The target is a Smr/MutS family protein from the Terrabacteria group.

Target sequence: MKKMHEDIFIKNYPTLDLHGYDRDTASLIVNEFISDNHKLQNHNLVIIHGIGSGIVRKAVYETLLANELVLEYKLHNYNLGMTIVKIK

Starting nanobody, numbered sequentially along the chain: EVQLLESGGGEVQPGGSLRLSCAASGFTYTYSVDSWYRQAPGKQREWVSTISLNLSPKYAESVKGRFTISRDNAKNTLYLQMSSLRAEDTAVYYCAKRVTDDFNGGWEILREYWGQGTLVTVKP

This is the structural model for those sequences.
């Protein structure tokens, strides 16, 4: 039987909030966030990109796709303004 | 099966120009991040440039101002316009395509595809 949703654990994950950034700045900050957490051996991260037009979300996804440390990611099932990221 | 094929390599004098192409076939994913890498004899493969749909192209410091990455999504072809070529640009150039595949409850799993390489030689 599958245990409770990952929502219980998400509030403990390192979290990056990207409100107010443009696409290219958001990309730089995301890569920095991933690099720092890789060094700290934090393997599950949260990125808050908002819902809006999806411009920041798409920039985040392209950044994750380009980053060698990223294993997989998933849009949150209920909060569509955030994405859960698994890294090496 | 996804296949990437580089072309456009060859010999050129210092200061010359070449345009590399990377044609993708068998690709069914609508979203990718595309990159050029290079490997000189006896050295490790190094990143050159990356392009995506929504972000500004990125370049290694050693090629900024001389190389321009572009792609034609309708032709599924990636390009690298190289100018002001120098001897240190001599290498086998590879294209790489990174995509996601939807897995197991909506997780996006990253997959990476590489071409076979095309040789660029800048004469001394």
């Amino acid at each position: 039987m599958k245990k409770m949703h990952e929502d219980i654990f998400i509030k403990n994950y390192p979290t990056l909030d990207l409100h107010g950034y443009d696409r290219d700045t958001a990309s730089l900050i995301v890569n920095e966030f991933i690099s720092d957490n890789h060094k700290l051996q934090n393997h599950n991260l949260v990125i808050i990109h908002g819902i809006g037009s999806g411009i920041v979300r798409k920039a985040v996804y392209e950044t994750l796709l380009a980053n060698e440390l990223v294993l997989e990611y998933k849009l949150h099932n209920y909060n569509l303004g955030m994405t859960i990221v698994k890294i090496k | 099966e996804v296949q990437l094929l580089e072309s456009g390599g060859g010999e050129v004098q210092p200061g010359g120009s070449l345009r590399l192409s990377c044609a993708a076939s068998g690709f069914t994913y609508t979203y990718s991040v595309d990159s050029w890498y290079r490997q000189a004899p006896g050295k490790q493969r190094e990143w050159v440039s990356t392009i995506s749909l929504n972000l500004s192209p990125k370049y290694a410091e050693s090629v900024k101002g001389r190389f321009t990455i572009s792609r034609d999504n309708a032709k599924n072809t990636l390009y690298l316009q190289m100018s002001s070529l120098r001897a240190e640009d001599t290498a086998v150039y590879y294209c790489a395509k990174r995509v996601t595949d939807d897995f197991n409850g909506g997780w996006e799993i990253l997959r990476e595809y590489w071409g076979q390489g095309t040789l660029v030689t800048v004469k001394p």

Every structure and binding outcome here comes from computation rather than experiment.

## Design 1: L53P

What does L53P, in the nanobody's CDR2, mean for binding?

Prediction: Binding is essentially unaltered. L53 hydrogen bonds to target E62 through its backbone. Proline has no amide hydrogen to donate and rests against E62 instead, while binder V33 loses touch with that glutamate. The bond appears dispensable, and the starting sequence remains the parent.

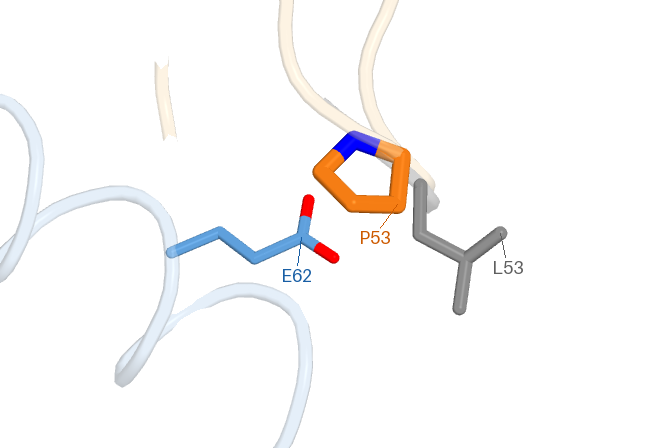
L53P beside target E62, with the old side chain gray, the new one orange and target residues blue. These views use one predicted model apiece and draw its polar contacts as dashes; the discussion ignores those that don't recur across predictions.

## Design 2: L55S

Would L55S in CDR2 disrupt binding?

Prediction: Yes, binding weakens. The leucine lies against target R23, D24, S27 and A59, and its backbone bonds to E62. The variant cannot be placed reliably, but a small polar serine probably fails to cover this helical patch. L55 stays.

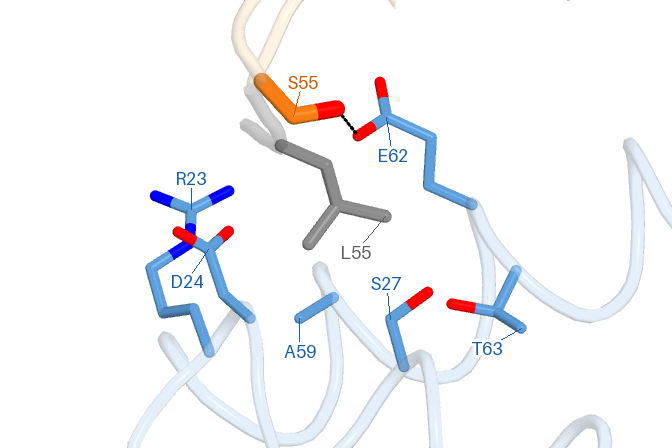
L55S with target R23, D24, S27, A59, E62 and T63.

## Design 3: G105Y

Does G105Y in CDR3 gain or lose affinity?

Prediction: Neither; affinity is roughly conserved. Glycine's backbone hydrogen bonds to target K74. The variant's binding geometry is uncertain, so contacts cannot explain why a bulky ring is tolerated. The parent is unchanged.

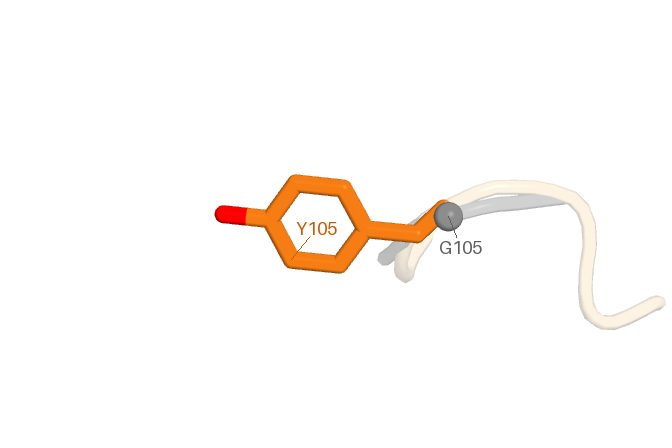
G105Y, with no target residue near enough to draw.

## Design 4: K58S

How does K58S in the binder's CDR2 affect binding?

Prediction: Binding is reduced. The lysine forms a salt bridge with target D24, which a short, neutral serine cannot replace. That is a likely cause, though there is no dependable model of the variant complex. The lysine is kept.

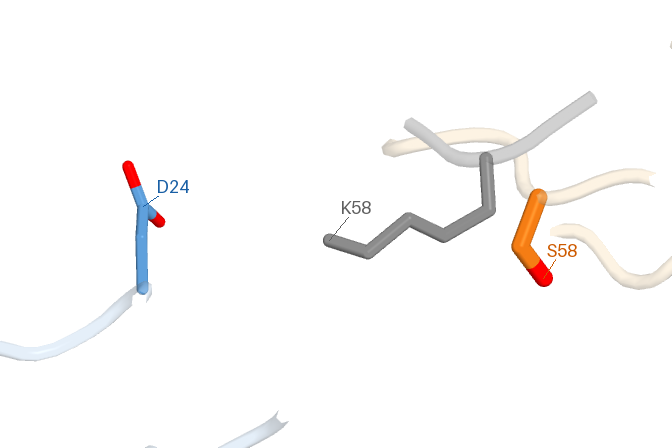
Binder K58S next to target D24.

## Design 5: G105Q

Would G105Q disrupt binding?

Prediction: No, binding looks undisturbed. The backbone hydrogen bond to target K74 gives way to a glancing contact, suggesting that it contributes little. The substitution is not carried forward.

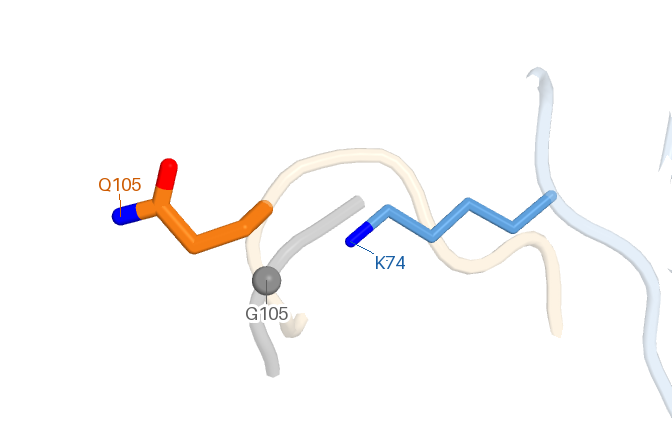
G105Q beside target K74.

## Design 6: L55Y

Does L55Y gain or lose affinity against the parent?

Prediction: It loses affinity. No trustworthy arrangement emerges for the variant. Tyrosine may be too large or the wrong shape for leucine's place among target R23, D24, S27 and A59, so extra bulk seems no substitute for fit. L55 remains.

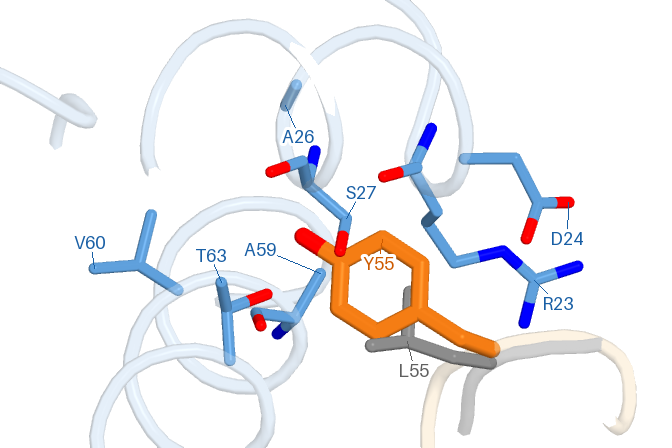
L55Y overlaid on the parent's pose, with target residues including R23, D24, S27 and A59.

## Design 7: L110P

What is the binding consequence of L110P in CDR3?

Prediction: Binding is greatly enhanced, and this becomes the parent. Leucine touches target L65, V70 and Y73, whereas proline keeps only L65 and Y73.

The gains appear elsewhere. Binder Y31 now hydrogen bonds to target R57 and leans on Y61, and binder N54 meets target K58. Meanwhile, the backbone bonds from N54 to target R23 and from L55 to target E62 disappear, and binder I109 eases away from target E72. Proline restricts the backbone, so it may hold CDR3 in a shape that seats the whole nanobody better.

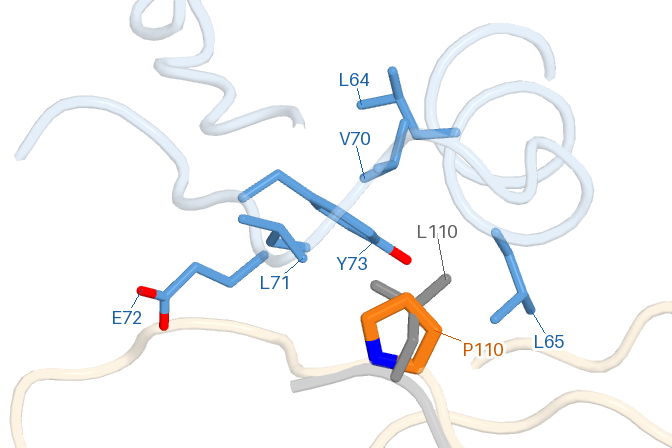
L110P among target L64, L65, V70, L71, E72 and Y73.

## Design 8: L55G

Would L55G disrupt the new parent's binding?

Prediction: Yes, severely. Glycine removes the side chain that covers target R23, S27 and A59, and may also loosen the loop. Both explanations are inferences, since the variant's placement is unresolved. Leucine is retained.

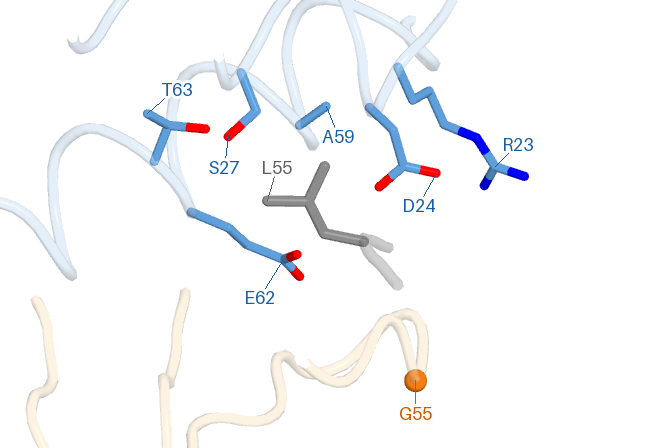
L55G overlaid on the parent's pose, with target R23, D24, S27, A59, E62 and T63.

## Design 9: V33S

Does V33S in CDR1 gain or lose affinity?

Prediction: It loses affinity. Valine nestles against target E62, L65 and A66, while serine reaches only the latter two. Binder Y31 loses its bond to target R57, and both Y31 and N54 part from target K58. A new hydrogen bond from binder K58 to target S27 apparently cannot compensate. This largely nonpolar spot seems to suit valine, which stays.

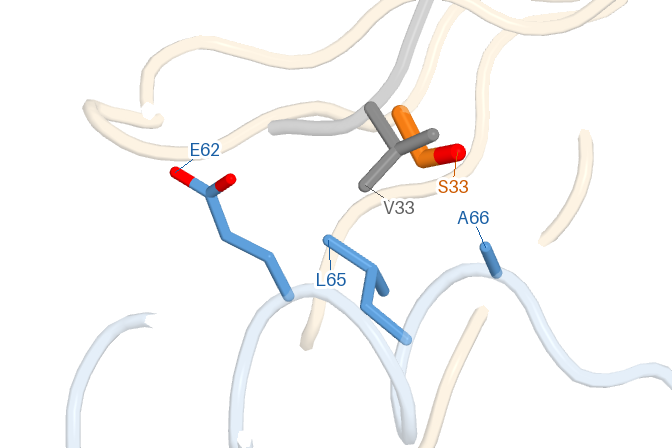
V33S facing target E62, L65 and A66.

## Design 10: L53I

What does L53I do to binding?

Prediction: Binding is about the same. Isoleucine preserves the backbone hydrogen bond to target E62. Together with the proline result, this suggests that the side chain here matters little. The parent stands.

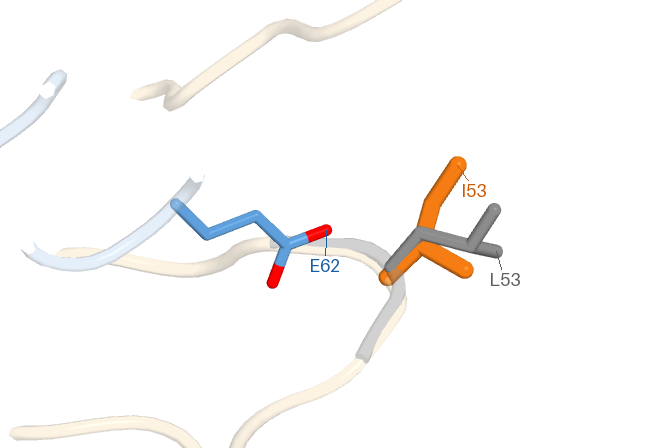
L53I beside target E62.

## Design 11: N54G

Would N54G in CDR2 disrupt binding?

Prediction: Yes, binding suffers. Asparagine contacts target K58 and E62, bonding to E62 through both side chain and backbone. Glycine keeps the backbone bond and adds one to target R23, but the side-chain contacts vanish, as does the bond from binder Y31 to target R57. Backbone bonds alone seem insufficient, and N54 is kept.

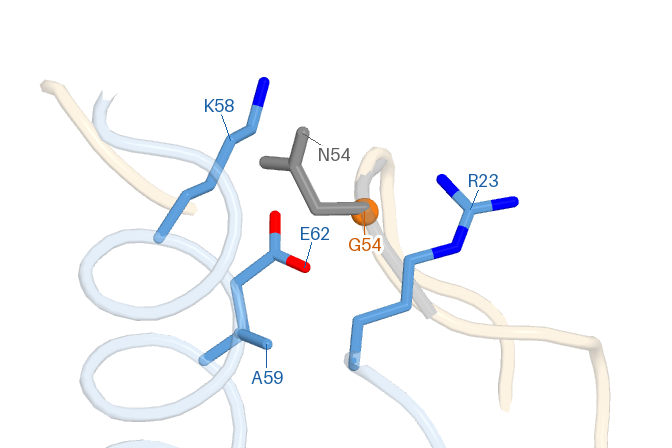
N54G with target R23, K58, A59 and E62.

## Design 12: S52K

Does S52K in CDR2 gain or lose affinity?

Prediction: It loses a great deal. Serine hydrogen bonds to target E62, while lysine touches it without forming a salt bridge, despite the opposite charges. Binder V33 also loses contact with E62, and binder S56 loses its backbone bond to target D24. The long side chain probably crowds a tight site. S52 stays.

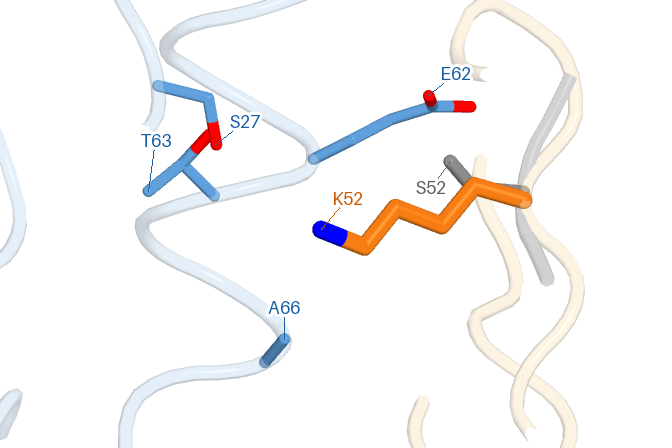
S52K among target S27, E62, T63 and A66.

## Design 13: Y31I

How does binding respond to Y31I in CDR1?

Prediction: It is largely unaltered. Tyrosine bonds to target R57 and lies against target K58 and Y61. Isoleucine merely grazes E62 and L65, and binder N54 loses touch with target K58. The tyrosine's contacts therefore seem unlikely to explain the earlier outcomes on their own. The parent keeps Y31.

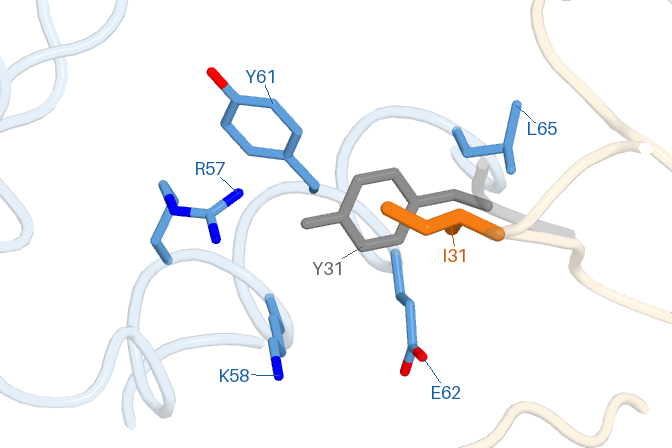
Y31I with target R57, K58, Y61, E62 and L65.

## Design 14: E108L

Would E108L in CDR3 disrupt binding?

Prediction: No, it enhances binding, and joins L110P in the parent. Like glutamate, leucine pairs backbone to backbone with target Y73 and rests against it, but it also reaches target Y61. Binder T100 gains contact with target L65, while binder Y31 loses target K58. A hydrophobic side chain plausibly suits the two aromatic rings better than a charged one.

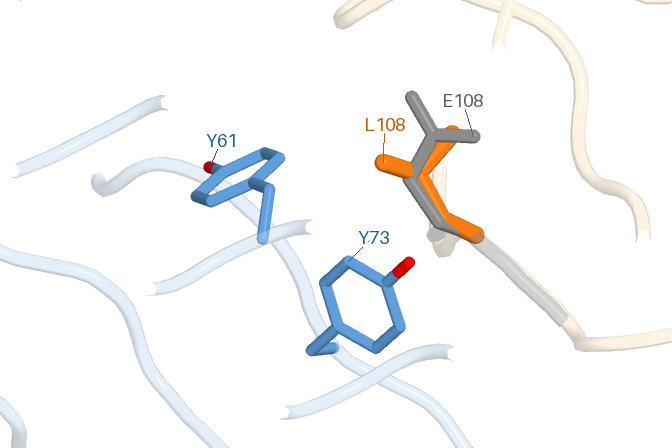
E108L beside target Y61 and Y73.

## Design 15: N54S

Does N54S gain or lose affinity against this parent?

Prediction: Neither; affinity holds about steady. Serine keeps both the side-chain and backbone hydrogen bonds to target E62. It gives up packing there, but touches target K58 and adds a backbone bond to R23. The contrast with glycine suggests that a hydrogen-bonding side chain is what counts. The parent is unchanged.

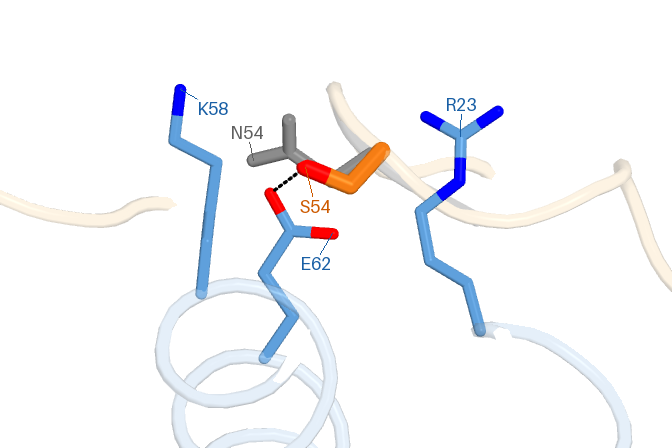
N54S with target R23, K58 and E62.

## Design 16: I109R

What is the effect of I109R in CDR3 on binding?

Prediction: Binding barely changes. Isoleucine only brushes target L71 and E72, whereas arginine forms a salt bridge with E72. The cost of stripping water from both charges and fixing a flexible side chain may cancel the attraction. I109 stays.

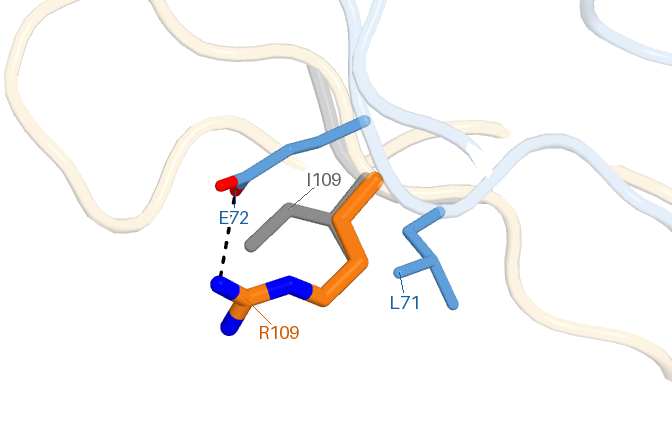
I109R near target L71 and E72.

## What this target wants

The best design combines L110P and E108L. It is predicted to bind far better than the starting nanobody, with a confidently modelled interface.

Final sequence: EVQLLESGGGEVQPGGSLRLSCAASGFTYTYSVDSWYRQAPGKQREWVSTISLNLSPKYAESVKGRFTISRDNAKNTLYLQMSSLRAEDTAVYYCAKRVTDDFNGGWLIPREYWGQGTLVTVKP

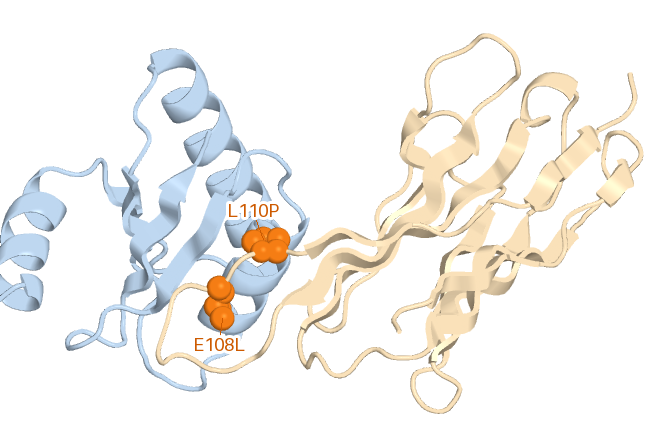
The final complex, with the target pale blue, the binder pale orange, and the E108L and L110P side chains as orange spheres.

Around target E62, the predictions favor compact hydrogen-bonding side chains: serine at binder position 52, and asparagine or serine at 54. Well-fitted hydrophobic residues flank them, with V33 against target L65 and A66, and L55 against target R23, S27 and A59. Binder S56 bonds to target D24, and lysine is favored over serine at 58, although its salt bridge is not among the final contacts.

In CDR3, the predictions favor proline at 110, against target L65 and Y73, and leucine at 108, against Y61 and Y73. Binder W107 spans target E72, Y73, K74, I84 and K86, while binder R98 and T100 meet L65, though no substitution tests these three.

The predictions argue against lysine at 52, glycine at 54, serine at 33, and swapping L55 for something much smaller or larger. Positions 31, 53, 105 and 109 tolerate the substitutions tried without a clear computed gain, even when one adds a salt bridge.